# Designing a nanobody against a bacterial cyclic nucleotide-binding domain-containing protein

Target: MKQELGLLHYLDAAEVDQIGCYFARRVATEGEVLWQEGDPCDYLAFITAGRIEVKKQTEFPGRQVIVGIYGPGSIAGELCIVDGEPRAVTAVAVEPTTLITLTRTELDRLLDEHPRVGGHFLQGILGRVSLRLRKSFDRLAELF

Starting nanobody, numbered sequentially: EVQLVESGGGLVQAGGSLRLSCVASGIISSRSIMAWYRQPPGNERDWVATIPLSIGTYADSVKGRFTVSRDNAKNTLYLQMNSLEPEDTATYYCWDSSNSIWGQGTLVTVSS

Folding the sequences together gives this model.
């Protein structure tokens, strides 16, 4: 818990201790579907061990393409938990995988009960999104 | 425990309009993101619209024709559906993110 949340760079050890009770641990077996594209987004997850493939439906029914692989230190669902849009991809554990999850319900509680620490948590999330977006720009530049 | 009840569905001709309502039996947090989904006959549930506060976002298939709104004082979510097409035929569900609950659904049938 502390190690995973400390990766956000905006929470100190005391702050991590304060908010740890809002998170839950989950273990996924190989082949387990965590969510499907189009599902409502009601939790985000930190991957602590294992590997998740994320897939998107092609124009042909029943055909999916892998668009990413998430390993330890990755966060999934951080965008849709905030904007309320459906899951953009299907997520499948491709080996035994351990997650730390935060539901929308608990996120709302965290923000109500600890708004300053919740703000730091959200800053950490925004930092991770910014890094991912910058890397995407670099990849697009490489295609030309 | 909060329950969601949709209403306003029915039979309408193509080009027509309907307004759906979703009433909550208890207090829904103003932080809660609310949404409409629909399930066409024999198909999976599709996202329709989401409203985090006052401004909605929409699936491409309904953008410009549907408007989502909410009245927190009445614990009610609305979906105004205009220029209805036969492919809009579905059972419409509301969803509340803070409680992660669904309504029971209201059937909309659009005849050509």
């Amino acid at each position: 818990m502390k190690q995973e949340l400390g990766l956000l760079h905006y929470l100190d050890a005391a702050e991590v201790d304060q908010i740890g009770c809002y998170f839950a641990r989950r273990v996924a077996t190989e082949g387990e579907v965590l969510w499907q594209e189009g599902d409502p987004c009601d939790y985000l997850a930190f991957i602590t061990a294992g590997r998740i493939e994320v897939k998107k439906q092609t124009e042909f029914p029943g055909r999916q393409v892998i668009v990413g692989i998430y390993g330890p230190g990755s966060i999934a669902g951080e965008l849709c938990i905030v904007d309320g849009e459906p899951r953009a991809v299907t997520a499948v554990a491709v080996e035994p995988t351990t997650l730390i999850t935060l539901t929308r319900t608990e996120l709302d509680r965290l923000l109500d009960e600890h708004p300053r620490v919740g703000g730091h948590f959200l800053q950490g999330i925004l930092g991770r999104v910014s890094l991912r977006l910058r890397k995407s720009f670099d990849r697009l530049a490489e295609l030309f | 425990e909060v329950q969601l009840v949709e209403s306003g569905g029915g039979l309408v001709q193509a080009g027509g309009s309907l307004r759906l309502s979703c009433v909550a039996s208890g207090i829904i947090s103003s932080r809660s993101i609310m949404a409409w989904y629909r399930q066409p006959p024999g198909n999976e549930r599709d996202w329709v619209a989401t409203i985090p506060l006052s401004i909605g976002t929409y699936a491409d298939s309904v953008k410009g024709r549907f408007t989502v709104s909410r009245d927190n004082a009445k614990n009610t979510l609305y979906l105004q559906m205009n220029s209805l097409e036969p492919e809009d035929t579905a059972t419409y569900y509301c969803w509340d993110s803070s409680n992660s609950i669904w309504g029971q659904g209201t059937l909309v049938t659009v005849s050509s």

All structures and binding effects here are computed, not measured.

## Step 1: T57V

Does T57V make the starting nanobody a worse binder? Prediction: yes, it binds worse.

The binder's T57, in CDR2, hydrogen-bonds to target E85. Valine has a similar shape but no hydroxyl, and the variant finds no reliable pose. This position probably needs a polar partner for the acid.

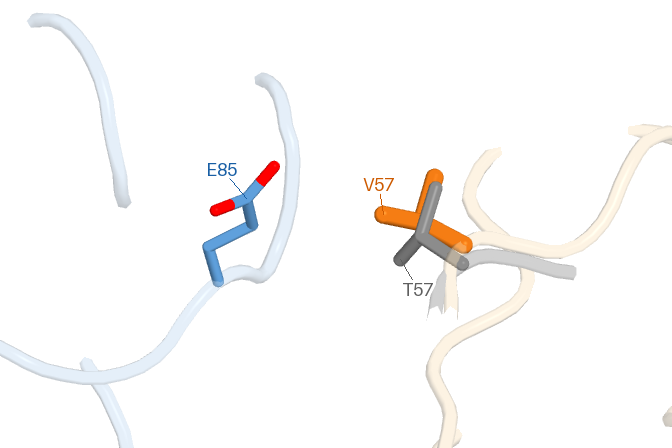
T57V near target E85, with the old side chain gray, the new one orange and target residues blue. Dashes in these pictures mark polar contacts in a single prediction; a bond that most other predictions lack is treated as absent in the text.

## Step 2: I33Q

Does I33Q improve, impair or maintain binding? Prediction: it likely impairs it.

In CDR1, I33 rests against target D83, G84 and R104. With glutamine, the binder's placement becomes uncertain, suggesting that this spot prefers nonpolar packing.

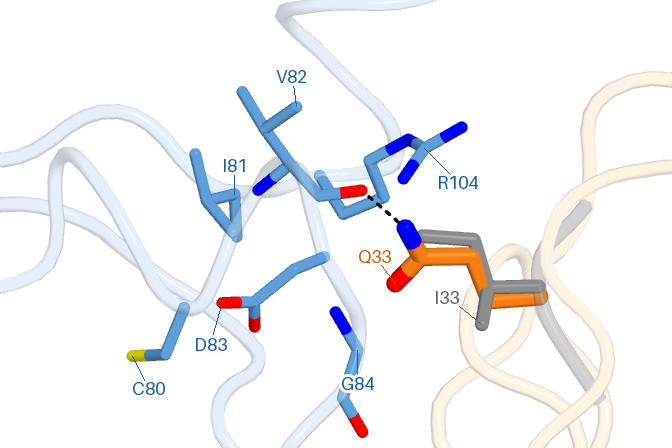
I33Q near target D83, G84 and R104.

## Step 3: I33P + S97F + S100M

Would I33P + S97F + S100M be worth keeping? Prediction: no, binding declines.

Besides replacing I33, this alters CDR3, where S97 grazes target R104 and T105 and S100 hydrogen-bonds to target D42. No dependable pose emerges, and no single substitution can be blamed.

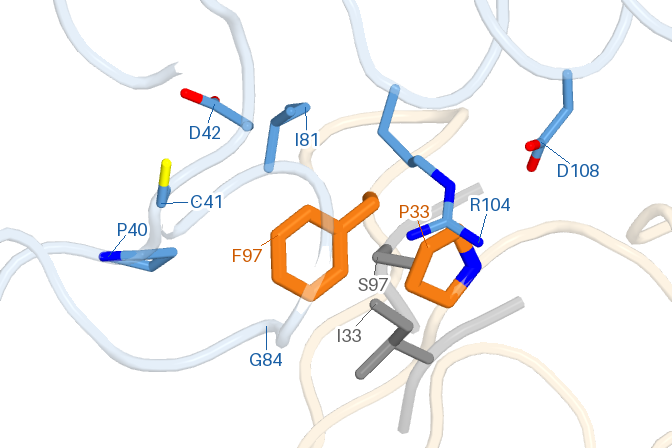
I33P and S97F near target D42, G84 and R104.

## Step 4: T57R + S98T + N99Q

Is the T57R + S98T + N99Q variant worse at binding than the starting design? Prediction: no, it is better.

R57 lies against target D83 and E85, replacing the hydrogen bond to E85 with a salt bridge. In CDR3, T98 keeps the backbone hydrogen bond to target T105 but loses serine's bond to D108. N99 only brushed T105, and Q99 has no lasting contact.

Elsewhere, binder P52 gains packing on target D83 as I33 loses it, and S97 gains a backbone hydrogen bond to T105. Arginine plausibly suits the acidic patch, but the credit cannot be divided. All three substitutions carry forward.

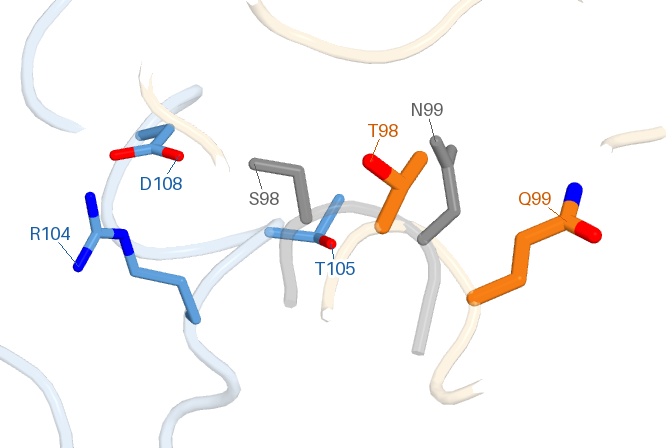
S98T and N99Q near target R104, T105 and D108.

## Step 5: S97I

Does S97I make the best design so far stickier? Prediction: no, much less sticky.

S97 now makes a backbone hydrogen bond to target T105. Isoleucine could in principle do likewise, yet the complex has no convincing pose. Its branched bulk may not fit.

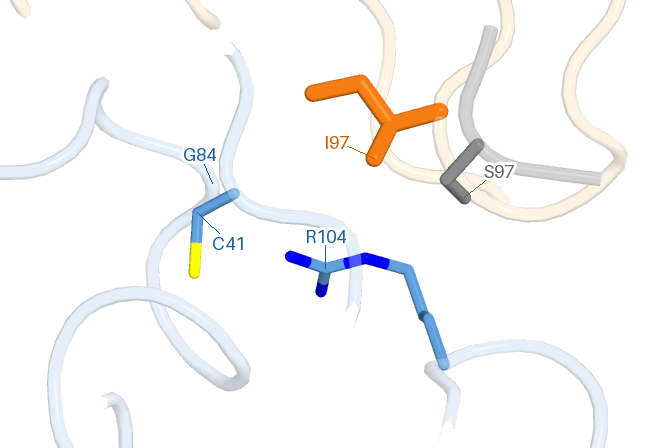
S97I near target C41, G84 and R104.

## Step 6: T50S

With T50S, does the binder become less sticky? Prediction: no, it becomes stickier.

At this CDR2 position, both residues pack on target G84 and hydrogen-bond to its backbone. The gains lie nearby: binder P52 adds a backbone hydrogen bond to target R104, and R57 a salt bridge to target D83. Losing a methyl group may let the loop settle closer. T50S is kept.

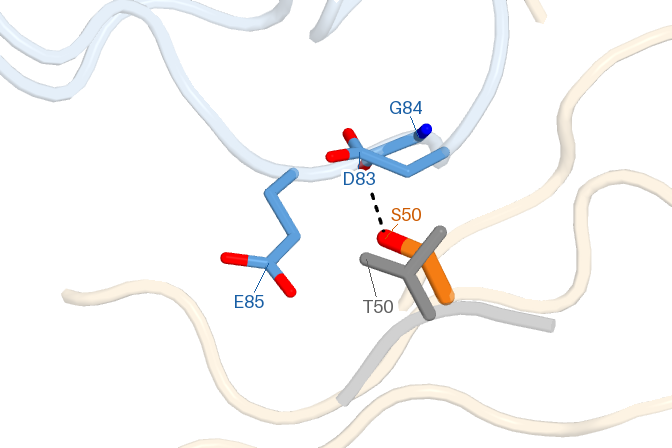
T50S near target D83, G84 and E85.

## Step 7: T98L

Is the binder worse after T98L than the best design so far? Prediction: yes, it binds far worse.

Leucine keeps the backbone bond to target T105 and adds packing on R104 and D108. Binder R31 gains a salt bridge to D108, and I33 reaches target V82. However, both gains from step 6 vanish, as does S97's packing on R104. The larger side chain seems to shift the binder, trading useful contacts for poorer ones.

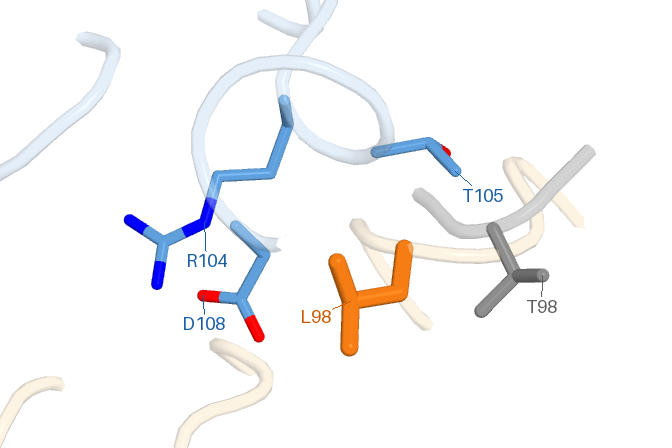
T98L near target R104, T105 and D108.

## Step 8: L53I

What does L53I do to binding? Prediction: it likely maintains it.

Leucine and isoleucine alike only skim target R104 from CDR2, so rearranging the branch changes little. L53 stays.

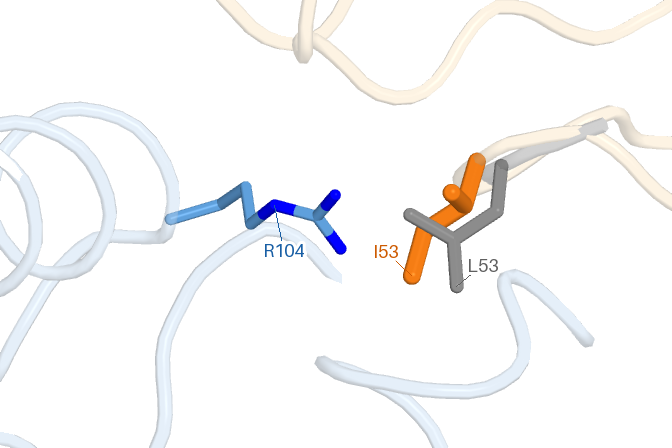
L53I near target R104.

## Step 9: S29K + S32R + T98L

Would S29K + S32R + T98L be worth adopting? Prediction: no, binding declines sharply.

Both CDR1 serines lightly touch target D108, so positive charges might seem attractive, but the variant has no trustworthy pose. T98L, at the T105 contact, already does badly alone, leaving the effect of the charges unknown.

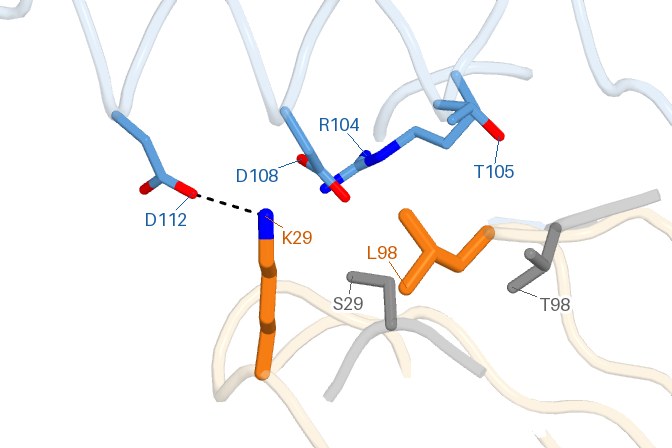
T98L and S29K near target R104, T105, D108 and D112.

## Step 10: I33L

Is the I33L variant worse at binding than the best design so far? Prediction: no, they are comparable.

Leucine packs on target G84 and R104 just as isoleucine does. A nonpolar side chain of this size apparently suffices. I33 stays.

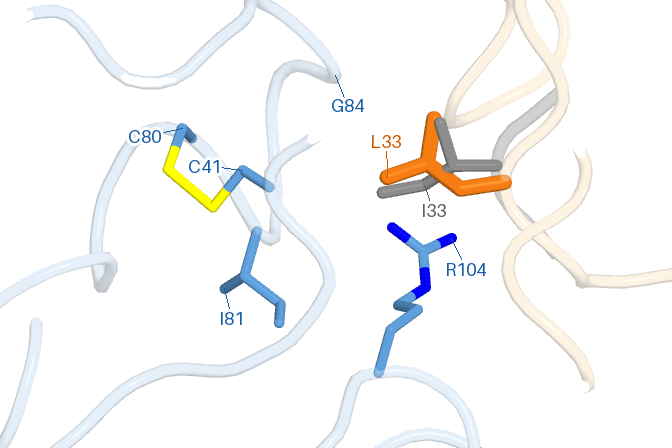
I33L near target G84 and R104.

## Step 11: P52F

Does P52F make the binder stickier? Prediction: no, far less sticky.

In CDR2, P52 packs on target D83 and makes a backbone hydrogen bond to R104. Phenylalanine merely brushes V82 and R104. Binder I33 and S100 gain packing on target V82 and D42 respectively, but R31 loses its salt bridge to target D112. Proline's compact, rigid ring probably holds the loop in a shape that fits.

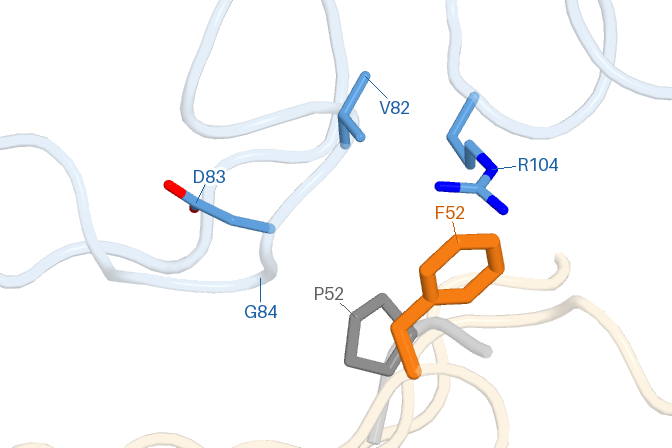
P52F near target V82, D83 and R104.

## Step 12: L53G

Does the binder become less sticky with L53G? Prediction: no, it becomes stickier.

L53 hardly touches target R104, and glycine makes no stable contact, so the contacts do not explain the gain. Glycine may allow a backbone turn that is harder for leucine or isoleucine. L53G carries forward.

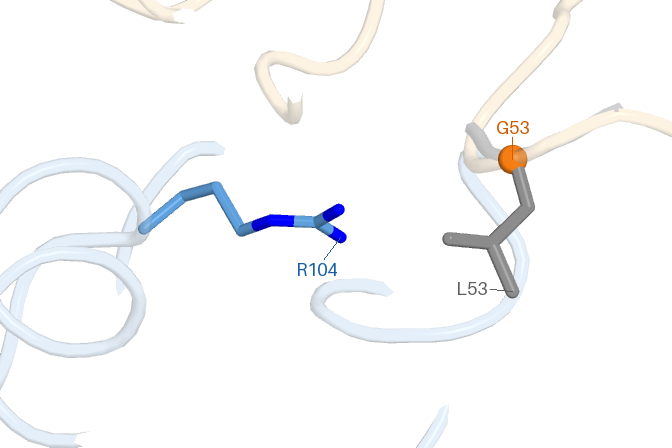
L53G near target R104.

## Step 13: S97P

Does S97P leave a worse binder than the best design so far? Prediction: yes, far worse.

S97 packs on target R104 and bonds through its backbone to T105. Proline gives up both and rests on target D42. Binder I33 picks up target V82, while P52 loses its bond to R104. Taken with S97I, this suggests that the loop needs serine's small size or conformational freedom.

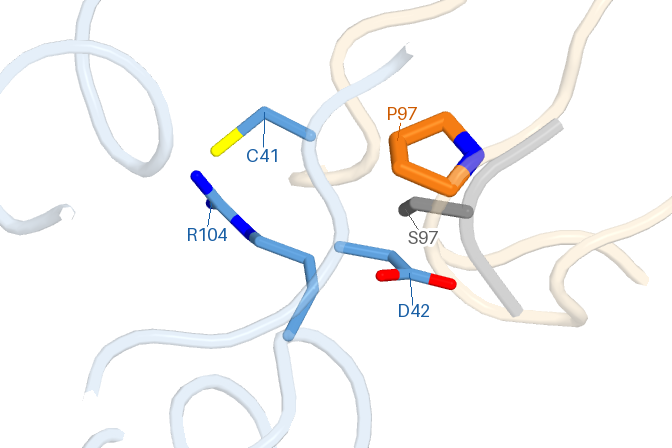
S97P near target C41, D42 and R104.

## Step 14: S29Y + T98R + S100F

Does S29Y + T98R + S100F improve, impair or maintain binding? Prediction: it likely impairs it severely.

Large side chains replace S29 beside target D108, T98 at T105, and S100, whose hydrogen bond to D42 phenylalanine's ring cannot reproduce. No credible pose results. Crowding is plausible, but the culprit is unresolved.

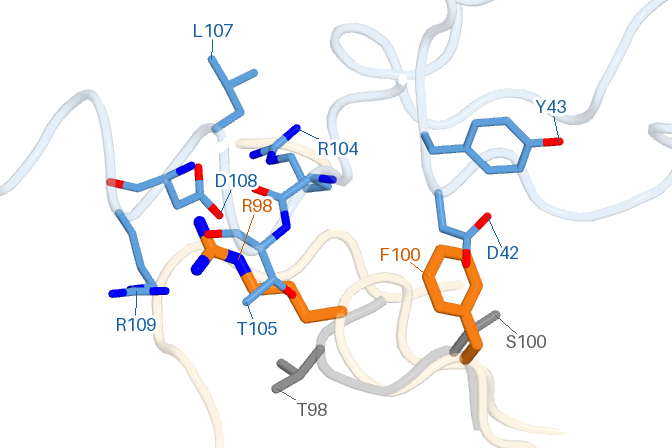
S100F and T98R, laid onto the earlier design's pose, near target D42, T105 and D108.

## Step 15: I33W

Would I33W be worth keeping? Prediction: no, binding declines steeply.

Tryptophan still packs on target G84 and R104, but binder P52 loses its backbone bond to R104. Alongside I33Q and I33L, this suggests that size matters here as well as nonpolar character.

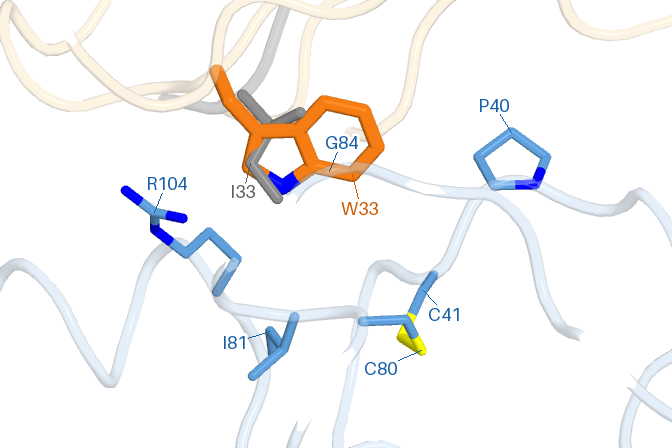
I33W near target I81, G84 and R104.

## What this target wants from a binder

The best design overall carries T50S + L53G + T57R + S98T + N99Q. It is predicted to bind far better than the start, with moderate confidence in the modelled interface.

Its sequence: EVQLVESGGGLVQAGGSLRLSCVASGIISSRSIMAWYRQPPGNERDWVASIPGSIGRYADSVKGRFTVSRDNAKNTLYLQMNSLEPEDTATYYCWDSTQSIWGQGTLVTVSS

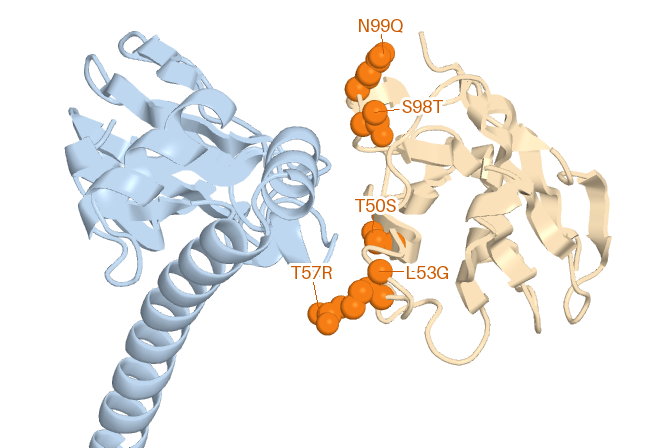
The final complex, with the target pale blue, the binder pale orange and side chains that differ from the start as orange spheres.

Against the target's D83–E85 stretch, the predictions favor a small hydroxyl at binder position 50, proline at 52 and arginine at 57, though arginine is only tested alongside other substitutions. They favor glycine at 53, and isoleucine or leucine at 33 to pack on target G84 and R104.

In CDR3, they favor small polar residues: S97 and T98 bond through their backbones to target T105, and S100 hydrogen-bonds to target D42. Other contacts are never varied. Binder R31 engages target R104 and D112, while Y37, W95 and W102 cover target P40, and W47 rests on target E85 and P86.

The predictions argue against valine at 57, glutamine or tryptophan at 33, phenylalanine at 52, isoleucine or proline at 97, and leucine at 98. Added bulk appears unhelpful when it disturbs existing bonds, especially the one between binder P52 and target R104.